# Editing an antibody Fv against a DUF190 domain-containing protein

Target, a DUF190 domain-containing protein: MEVTVFLAVREDKGNEMIERLLKSGLASFAYLIHNVRAFHRGREEEGRSIMIFETDWILLGKCLTEVKKISKEVNILAILETRGIRFLRDTFGMR

Starting Fv: VH: QVQLQESGPGLVAPSQSLSITCTVSGFSLTSFGVNWVRQPPGKGLEWLGMILLNGETYYNSALKSRLSISKDNSKSQVFLKMNSLHTDDTARYYCARLDQSEMDYWGQGTTVTVSS VL: DIVLTQSPASLSASVGETVTITCRASGNVYTVFAWYQQKQGKSPQLLVYYDDELADGVPSRFSGSGSGTQYSLKINSLQPDDFGSYYCQHYYSGRFTFGGGTKLEIK

Co-folded model of the target and the binder:
């Protein structure tokens, strides 16, 4: 079961987190979106990025553990089953 | 209180099929997967397969042609079926809860003897 | 498929000794390891998950370590209750694999 994970992370740590997940084989792909405006309890927070990656549900706990070893400033925004994307790959030959 | 309990036939003749039921309590089959693992007498653990929370199944490649795993979420039951039994299939059969990458709770297991 | 080689297959040790059990996966396609203890006549119990995290209630004299394709379980200051069998397990691409096991016996 594939899942897509959306995290808010420190901008200065995002590349290290992605390298850790991809090199270890814990994630199949990752995106890092910089220059986001982040607000928490009415205050704008600086130095945040959105990290998006796909992994096996079985590996999800290990992924989050490895990310948190690099920085504990991690907010889980969403964890979504990737069923729709898998359907397109199987039905329309997309990879 | 998480519990798993296997129920199987005990003695089965060769060439017949094995059916084992794993009844779970203290958690939902829509939130956790379940593994099947066997252990022949005096030997090590062998992973047979699993069913994930969404109903996807995965099998040991050497046994895949003989195995079927299914579940009934509303009855809190997971089912193992193995066809074309050999005496080498004599083992203790376990079900274990899958919490992502770990098998954190195990049943007591049920012994199945394949003998003529 | 991945072959998981566990060593030693058997080990005799005395109470108070420190022992190490190793587990090696074939190839470079490893993602996560776990360790299980099985006492005589009992079901297996989880000891270590995510390579090196202790399961709840496991004494700190147990430790997991390693990376890539090679992992170890270390048991410091063996207690009488620690004797039994130990199994490593890895996961890759929809499949779990157990090591062959290590039988730890009192000397």
């Amino acid at each position: 079961m594939e899942v897509t994970v959306f995290l808010a992370v420190r901008e200065d740590k995002g590349n290290e987190m992605i390298e850790r997940l991809l090199k270890s084989g814990l994630a199949s792909f990752a995106y890092l979106i910089h220059n986001v405006r982040a607000f928490h309890r009415g205050r704008e927070e600086e130095g945040r990025s959105i990290m998006i990656f796909e992994t096996d549900w079985i590996l999800l706990g290990k992924c989050l553990t490895e990310v948190k070893k690099i920085s504990k400033e991690v907010n889980i925004l969403a964890i979504l089953e990737t069923r729709g994307i898998r359907f397109l790959r199987d039905t329309f030959g997309m990879r | 209180q998480v519990q798993l309990q296997e129920s199987g036939p005990g003695l089965v003749a060769p060439s017949q099929s094995l059916s084992i039921t794993c009844t779970v309590s203290g958690f939902s089959l829509t939130s956790f997967g379940v593994n099947w693992v066997r252990q022949p007498p005096g030997k090590g653990l062998e992973w047979l397969g699993m069913i994930l929370l969404n109903g996807e199944t995965y099998y040991n490649s050497a046994l895949k042609s003989r195995l079927s795993i299914s579940k009934d979420n509303s009855k809190s039951q997971v089912f193992l079926k193995m066809n074309s039994l050999h005496t080498d299939d004599t083992a203790r059969y376990y079900c274990a809860r899958l919490d992502q990458s770990e098998m954190d709770y195990w049943g007591q297991g049920t012994t199945v003897t394949v003998s003529s | 498929d991945i072959v998981l080689t566990q060593s030693p297959a058997s080990l005799s040790a005395s109470v108070g000794e420190t022992v190490t059990i190793t587990c090696r996966a074939s190839g470079n396609v490893y993602t996560v390891f776990a360790w299980y203890q099985q006492k005589q006549g009992k079901s297996p119990q989880l000891l270590v998950y995510y390579d090196d995290e202790l399961a709840d209630g496991v004494p700190s004299r147990f430790s997991g370590s390693g990376s890539g394709t090679q992992y170890s379980l270390k048991i410091n200051s063996l207690q009488p209750d620690d004797f039994g069998s130990y199994y490593c397990q890895h996961y890759y691409s929809g499949r779990f694999t157990f090591g062959g096991g290590t039988k730890l016996e009192i000397k």

## The site

The site centres on a target helix that includes Trp57, Ile58, Leu59, Gly61 and Lys62, with Asp56 on the preceding strand and Met1 in a nearby loop. It presents a hydrophobic patch bordered by charged side chains. In the starting design, the heavy variable domain (VH) mainly covers Met1, Trp57 and Ile58, while the light variable domain (VL) reaches from Asp56 to Lys62.

Binder residues are marked VH or VL, and unmarked residues belong to the target. Numbering runs sequentially along each chain and follows no antibody scheme. All structures here are computer models, and every effect on binding is predicted by scoring them, with nothing measured. Each step applies its edits together to the running best.

## The hydrophobic patch and its borders

Step 1 combines VH S31Y and VL Y91I. VH Ser31 only grazes Trp57, whereas VL Tyr91 hydrogen-bonds to Asp56 and lies against Asp56, Ile58 and Leu59. The variant scores far below the starting design, which remains the running best. No reliable bound arrangement emerges. Isoleucine lacks both the ring and the hydroxyl of tyrosine, a plausible cause, although the added bulk at VH 31 may contribute.

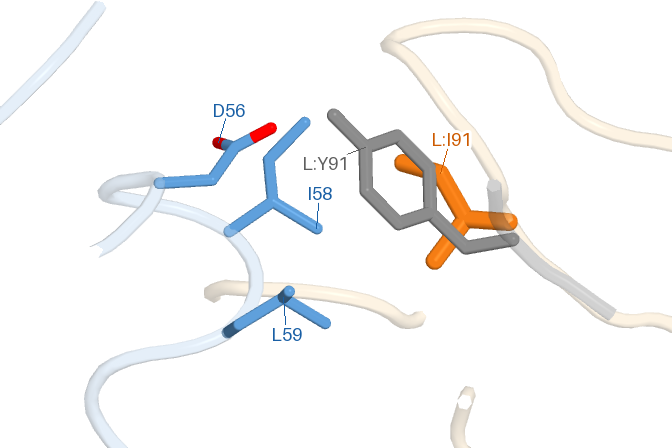
VL Y91I, laid onto the earlier design's pose beside Asp56, Ile58 and Leu59, with the old side chain gray, the new one orange and target residues blue. The close-ups each come from a single predicted structure, whose polar contacts are dashed; the text counts only contacts that most of the models share.

Step 2 makes VH L53F and VH L98Q. VH Leu53 in CDR-H2 rests on Met1 and Trp57, and VH Leu98 in CDR-H3 rests on Ile58. Computed binding goes up, and both edits enter the running best. VH Phe53 keeps the same partners, while VH Gln98 hardly reaches Ile58. VH Gln100 gains a hydrogen bond to the Trp57 backbone, and VL Val32 now meets Lys62. Links from CDR-H2 to Glu81 and Arg86 disappear, as does the contact of VL Phe96 with Ile58. An aromatic ring may suit the methionine and indole surfaces better than leucine does, but either edit could supply the gain.

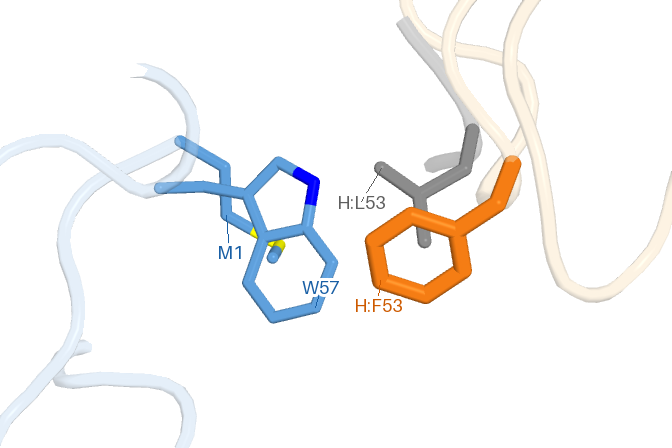
VH L53F with target Met1 and Trp57.

Step 3 pairs the reversion VH Q98L with VL E53Q. VH Gln98 lies at the edge of Ile58, and VL Glu53 in CDR-L2 leans on Thr65. The pair is predicted to impair binding and is dropped. VH Leu98 regains its packing against Ile58, but VL Gln53 only skims Thr65 and Lys69. VH Gln100 loses its bond to Trp57, and VH Glu56 its packing against Met1. The backbone bond may be worth more than the restored hydrophobic contact.

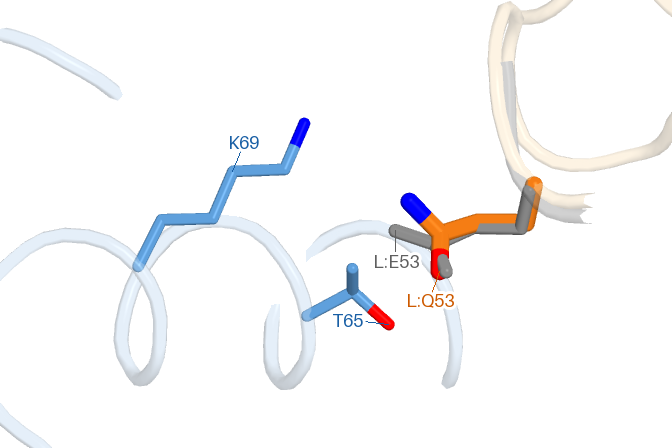
VL E53Q with target Thr65 and Lys69.

Step 4 introduces VH F53K and VL D51L. VH Phe53 covers Met1 and Trp57, and VL Asp51 forms a salt bridge with Lys62. Computed binding goes down sharply, leaving the running best unchanged. The variant cannot be placed on the target with confidence. Both edits are chemically suspect, since one brings a charge to a hydrophobic surface and the other takes away the partner of a lysine.

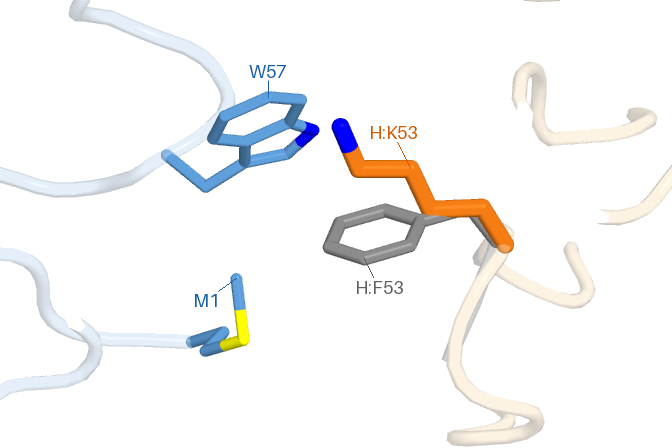
VH F53K, laid onto the earlier design's pose, with target Met1 and Trp57.

Step 5 tests VL V32L and VL G94Y. VL Val32 in CDR-L1 sits against Leu59 and Lys62, while VL Gly94 in CDR-L3 brushes Asp56. The edits are predicted to be very harmful and are discarded. There is no dependable model of the complex. Both side chains grow, so crowding is a possible cause.

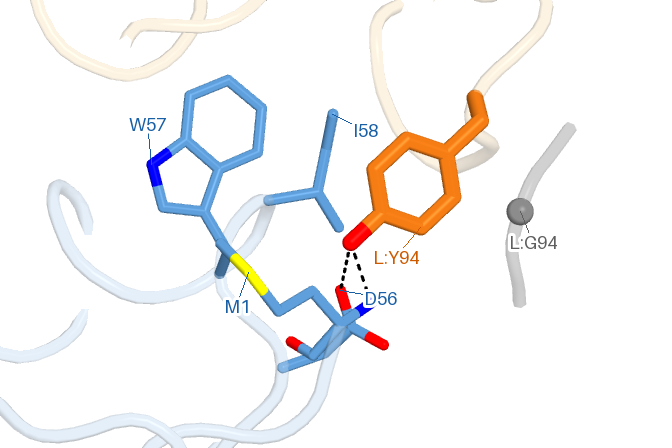
VL G94Y with target Met1, Asp56, Trp57 and Ile58.

Step 6 combines VH Q100D and VL G94N. VH Gln100 hydrogen-bonds to the backbone of Trp57, Leu60 and Gly61, and VL Gly94 has only its marginal contact with Asp56. This variant scores far below the running best and is set aside. Its position on the target is uncertain. Aspartate is shorter than glutamine and cannot donate side-chain hydrogen bonds to backbone carbonyls, which could explain the loss. Alternatively, CDR-L3 may need the glycine, which step 5 also replaces.

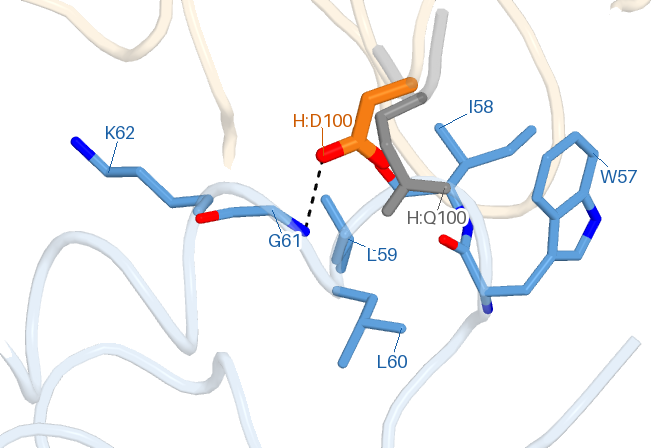
VH Q100D with the target helix from Trp57 to Lys62.

## The Thr65 edge and residues outside the contact surface

Step 7 makes VH F32Y and VL E53Q. VH Phe32 has no persistent target contact, and VL Glu53 touches Thr65. The pair is predicted to be harmless, scoring about level with the running best, and is not adopted. VH Tyr32 stays off the target and VL Gln53 keeps the Thr65 contact, though VL Tyr30 loses its packing against Ser24. The charge at VL 53 appears dispensable, which points to VH Q98L as the likelier cause of the decline in step 3.

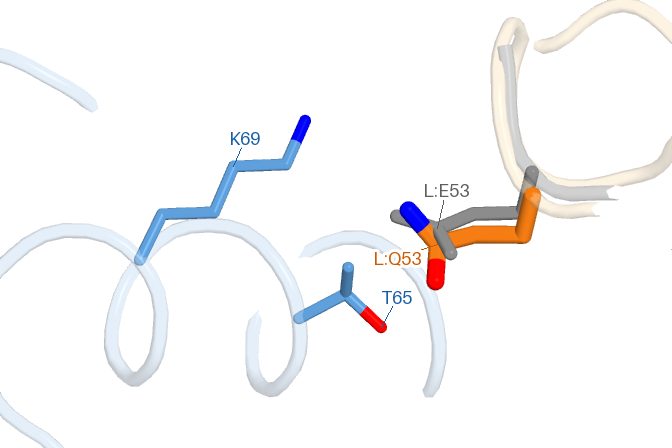
VL E53Q beside target Thr65 and Lys69.

Step 8 brings together VH E102K, VL E53Q and VL R95Q. Of the old residues, only VL Glu53 contacts the target steadily, at Thr65. The combination is predicted to improve binding, and all three edits are carried forward. VL Gln53 still rests on Thr65, while VH Lys102 and VL Gln95 make no lasting contact. VL Thr31 gains packing against Leu59, and VH Glu56 comes close to the similarly charged Glu81. These contacts do not clearly explain the gain, which might arise from loop shape or the more positive net charge.

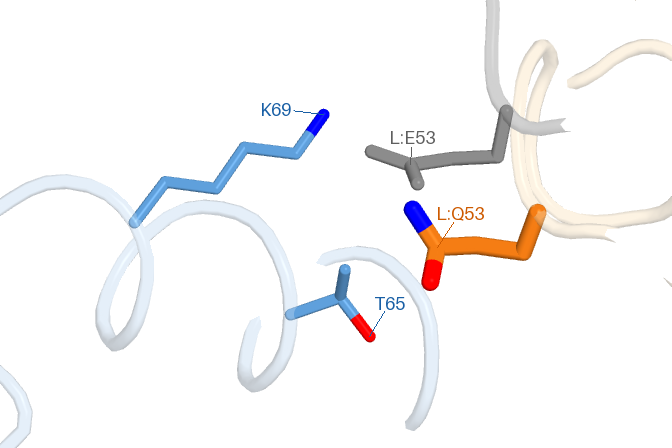
VL E53Q, shown with target Thr65 and Lys69.

Step 9 introduces VL F33M in CDR-L1 and VL S93K in CDR-L3. Neither old residue touches the target consistently. The variant scores above the running best and replaces it. The new side chains also lack steady contacts, but other residues adjust. VL Thr31 trades its packing against Leu59 for a backbone-to-backbone hydrogen bond with Ser24, VL Tyr30 meets Leu59, and VH Gln100 settles against Gly61. VH Glu56 is no longer close to Glu81. The benefit is probably indirect, perhaps through repositioning of CDR-L1, and cannot be assigned to one edit.

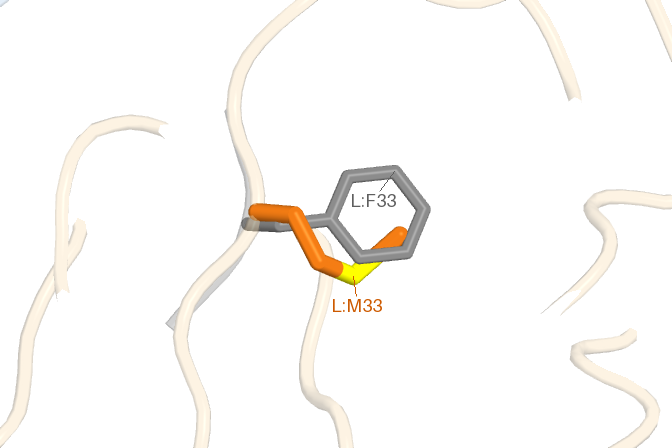
VL F33M, with no target residue near enough to be drawn.

## The helix face and the Met1 flank

Step 10 tests VH Q98R and VL Y91K. VH Gln98 grazes Ile58, and VL Tyr91 bonds to Asp56 while covering Ile58 and Leu59. Computed binding goes down steeply, and neither edit is kept. The modelling yields no trustworthy complex. Although lysine could in principle pair with Asp56, burying positive charges beside Ile58 is likely to be costly.

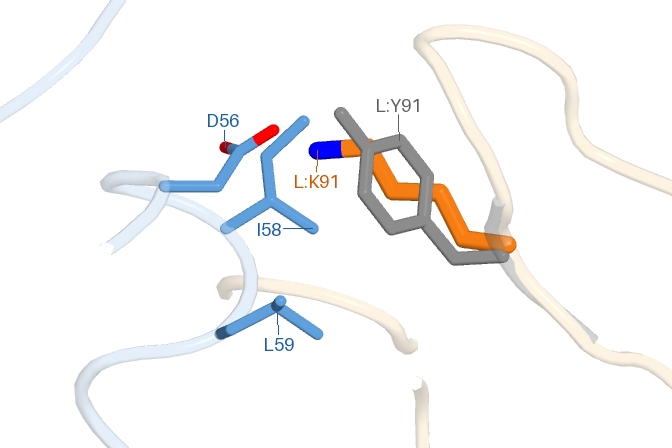
VL Y91K, laid onto the earlier design's pose, with target Asp56, Ile58 and Leu59.

Step 11 combines VH N54L, VH S101T and VL Y50R. VH Asn54 brushes Met1, VH Ser101 shares a backbone-to-backbone hydrogen bond with Ile58, and VL Tyr50 lies across Gly61, Lys62 and Thr65. The set is predicted to impair binding greatly and is rejected. VH Leu54 now packs against Met1, and VH Thr101 touches Ile58 without the backbone bond. VL Arg50 covers Gly61 and Lys62 and hydrogen-bonds to Thr65. VL Thr31 gains a bond to Lys62 but leaves Ser24, and VL Asp52 loses its salt bridge with Lys69. The new contacts apparently cannot replace the lost ones, and arginine may be unwelcome near the target's lysines.

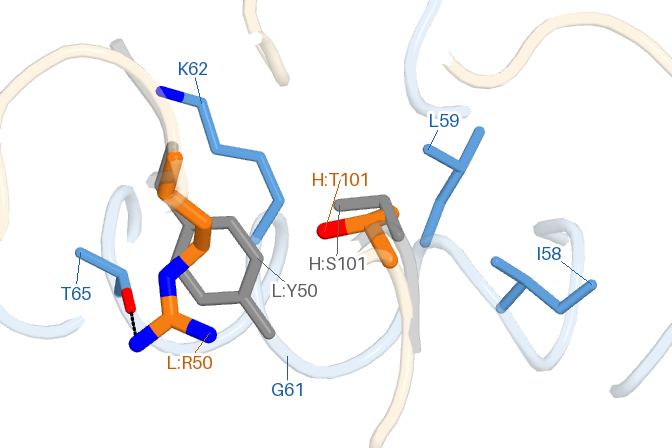
VL Y50R and VH S101T with target Ile58, Leu59, Gly61, Lys62 and Thr65.

Step 12 makes VL Y30F, VL Y50H and VL Y91D. VL Tyr30 contacts Leu59, VL Tyr50 contacts Gly61, Lys62 and Thr65, and VL Tyr91 spans Asp56, Ile58 and Leu59. The result scores far below the running best, which stands. No convincing bound structure is found. An aspartate at VL 91 would probably repel Asp56 and leave the hydrophobic patch uncovered, though the other edits may share the blame.

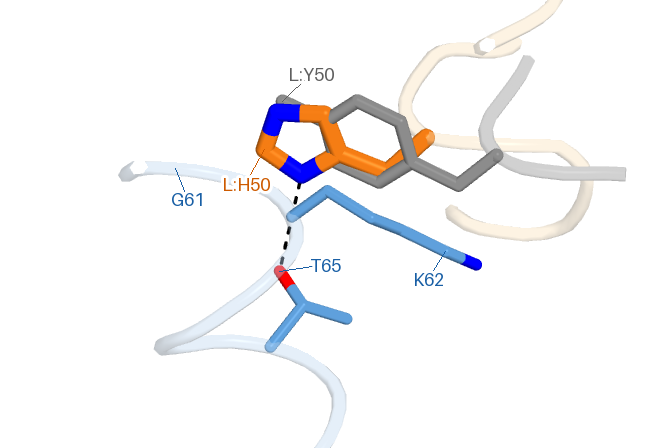
VL Y50H with target Gly61, Lys62 and Thr65.

Step 13 changes CDR-H2 with VH E56D and VH Y58L. VH Glu56 scarcely reaches Met1, while VH Tyr58 hydrogen-bonds to the Met1 backbone. Computed binding goes down, so the edits are left behind. VH Asp56 forms a salt bridge with Arg83, and VH Leu58 only skims Ile58. VL Phe96 gains packing against Ile58 as VH Met50 loses it, and VH Gln100 loses its bond to Trp57. A peripheral salt bridge seems a poor exchange for hydrogen bonds to the target backbone.

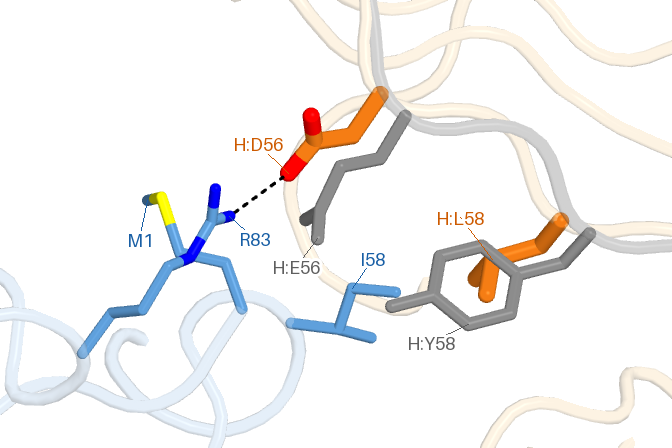
VH E56D and VH Y58L with target Met1, Ile58 and Arg83.

## The Ser24 flank and the surroundings of Ile58

Step 14 introduces VL Y30T, VL V32P and VL Y91S. All three old residues touch Leu59, with VL Val32 also meeting Lys62, and VL Tyr91 also meeting Asp56 and Ile58. The edits are predicted to be severely harmful and are not retained. The binding geometry is unresolved. Small polar side chains probably cover Leu59 less well than the rings do, and proline may distort CDR-L1.

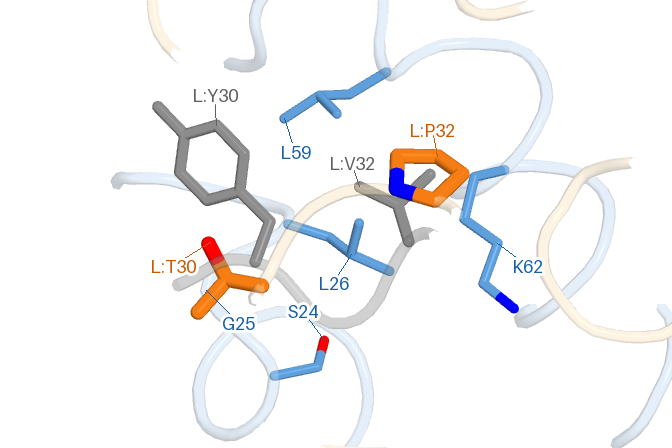
VL Y30T and VL V32P with target Ser24, Gly25, Leu26, Leu59 and Lys62.

Step 15 pairs VH Y58H with VL T31R. VH Tyr58 bonds to the Met1 backbone, while VL Thr31 rests on Ser24 and uses its own backbone to bond with Ser24 and Lys62. The variant scores below the running best and is dropped. VH His58 has no stable contact, and VL Arg31 keeps only the bond to Lys62. Histidine may be too short to reach Met1, and arginine may fit poorly against Ser24.

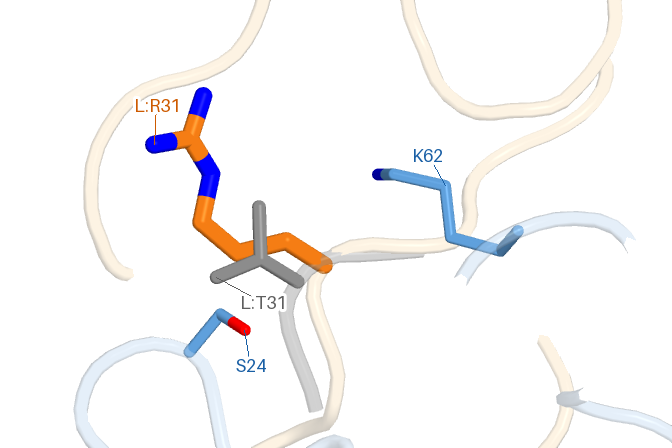
VL T31R with target Ser24 and Lys62.

Step 16 alters CDR-L3 with VL Y91H and VL F96D. VL Tyr91 engages Asp56, Ile58 and Leu59, and VL Phe96 lies just within reach of Ile58. Computed binding goes down by a wide margin, and the running best is unchanged. VL His91 contacts only Ile58, and VL Asp96 makes no steady contact. VH Met50 comes off Ile58, while VL Thr31 adds a bond to Lys62. The smaller ring apparently cannot span the same surface, and a carboxylate may disturb the nonpolar surroundings of Ile58.

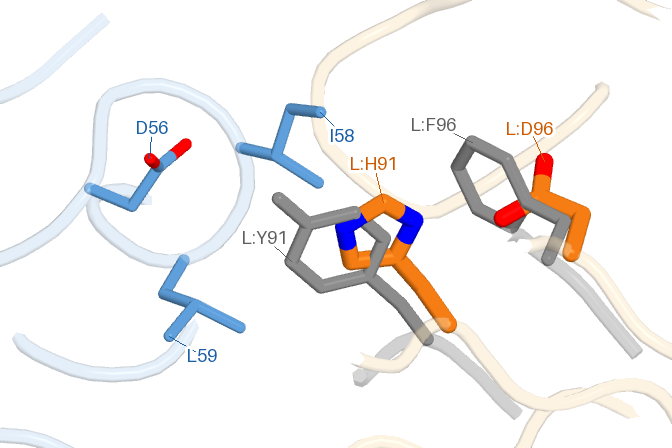
VL Y91H and VL F96D with target Asp56, Ile58 and Leu59.

Step 17 tests VH L52V and VL Y91T. VH Leu52 grazes Ile58, and VL Tyr91 holds its contacts with Asp56, Ile58 and Leu59. The pair is predicted to impair binding strongly and is discarded. VH Val52 meets Trp57, and VL Thr91 retains only Ile58. VH Met50 leaves Ile58, VH Gln100 loses its bonds to Trp57 and Leu60, and VL Asp52 approaches the like-charged Glu66. Loss of the tyrosine is again a likely cause, although the VH edit may add to it.

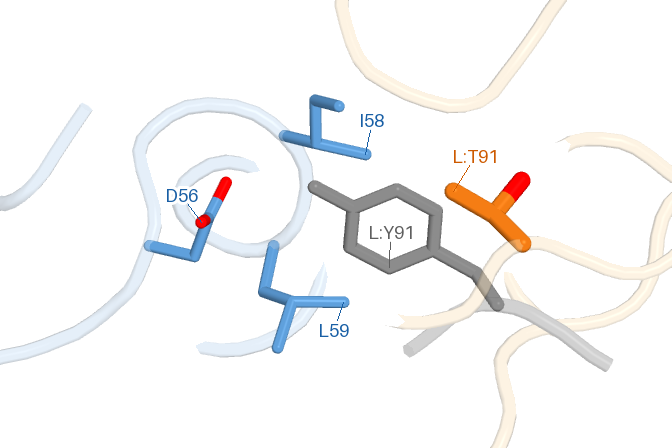
VL Y91T with target Asp56, Ile58 and Leu59.

Step 18 combines VH L52W and VL T31A. VH Leu52 has slight contact with Ile58, and VL Thr31 bonds to Ser24 and Lys62. The variant scores far below the running best and is not kept. VH Trp52 spreads over Met1, Trp57 and Ile58, whereas VL Ala31 merely brushes Lys62. VH Asn54 engages Glu81 and VL Tyr50 bonds to the Ile58 backbone, but VH Met50 loses Ile58 and VH Gln100 loses its bonds to Trp57 and Leu60. The large indole may displace neighbours that matter more, while alanine gives up the hold on Ser24.

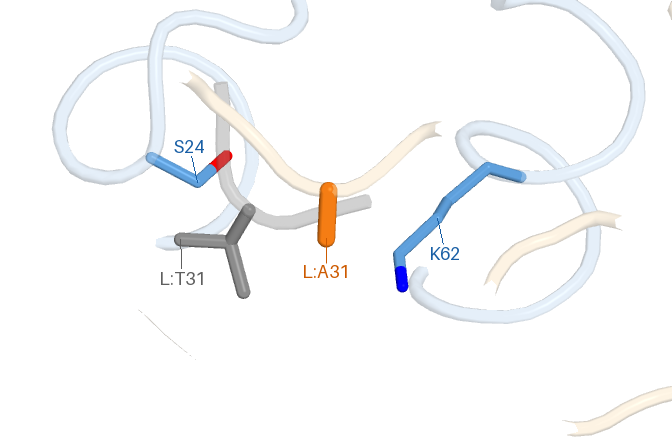
VL T31A with target Ser24 and Lys62.

## The whole interface

The best design overall comes from step 9 and scores far above the start, with a confidently predicted interface. It carries VH L53F, L98Q and E102K, together with VL F33M, E53Q, S93K and R95Q.

Final Fv: VH: QVQLQESGPGLVAPSQSLSITCTVSGFSLTSFGVNWVRQPPGKGLEWLGMILFNGETYYNSALKSRLSISKDNSKSQVFLKMNSLHTDDTARYYCARQDQSKMDYWGQGTTVTVSS VL: DIVLTQSPASLSASVGETVTITCRASGNVYTVMAWYQQKQGKSPQLLVYYDDQLADGVPSRFSGSGSGTQYSLKINSLQPDDFGSYYCQHYYKGQFTFGGGTKLEIK

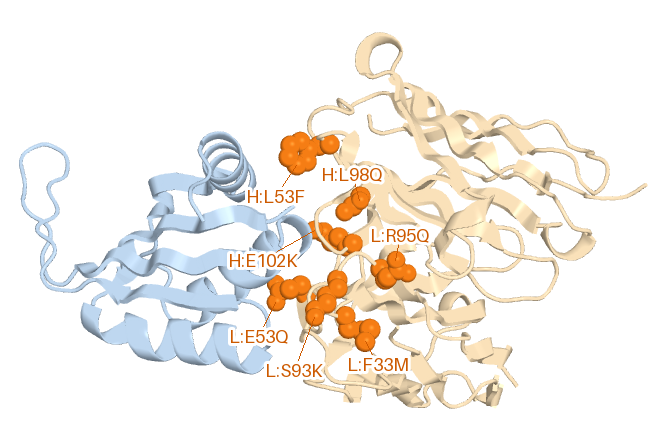
The whole final complex, with the target pale blue, the binder pale orange and side chains that differ from the start as orange spheres.

The predictions favor a binder that covers the hydrophobic patch while hydrogen-bonding to the target backbone. Tyrosine at VL 91 has the most consistent support, since it bonds to Asp56 and covers Ile58 and Leu59. Every variant that replaces it scores far lower, although each also carries other edits. The favored packing adds an aromatic ring at VH 53 over Met1 and Trp57, methionine at VH 50 against Ile58, VL Tyr30 and the compact VL Val32 against Leu59, and VL Tyr50 across the helix at Gly61.

The favored polar contacts are those of VH Gln100, VH Ser101, VH Tyr58 and VL Thr31 with the target backbone, along with aspartates at VL 51 and 52 facing Lys62 and Lys69. Glutamine appears preferable to leucine at VH 98, and edits outside the contact surface can raise computed binding. The predictions argue against new charges around Trp57, Ile58 and Leu59, against added bulk at VH 52, VL 32 or VL 94, and against gaining side-chain contacts at the cost of backbone hydrogen bonds. Because the edits come in groups, each preference at a single position remains an inference.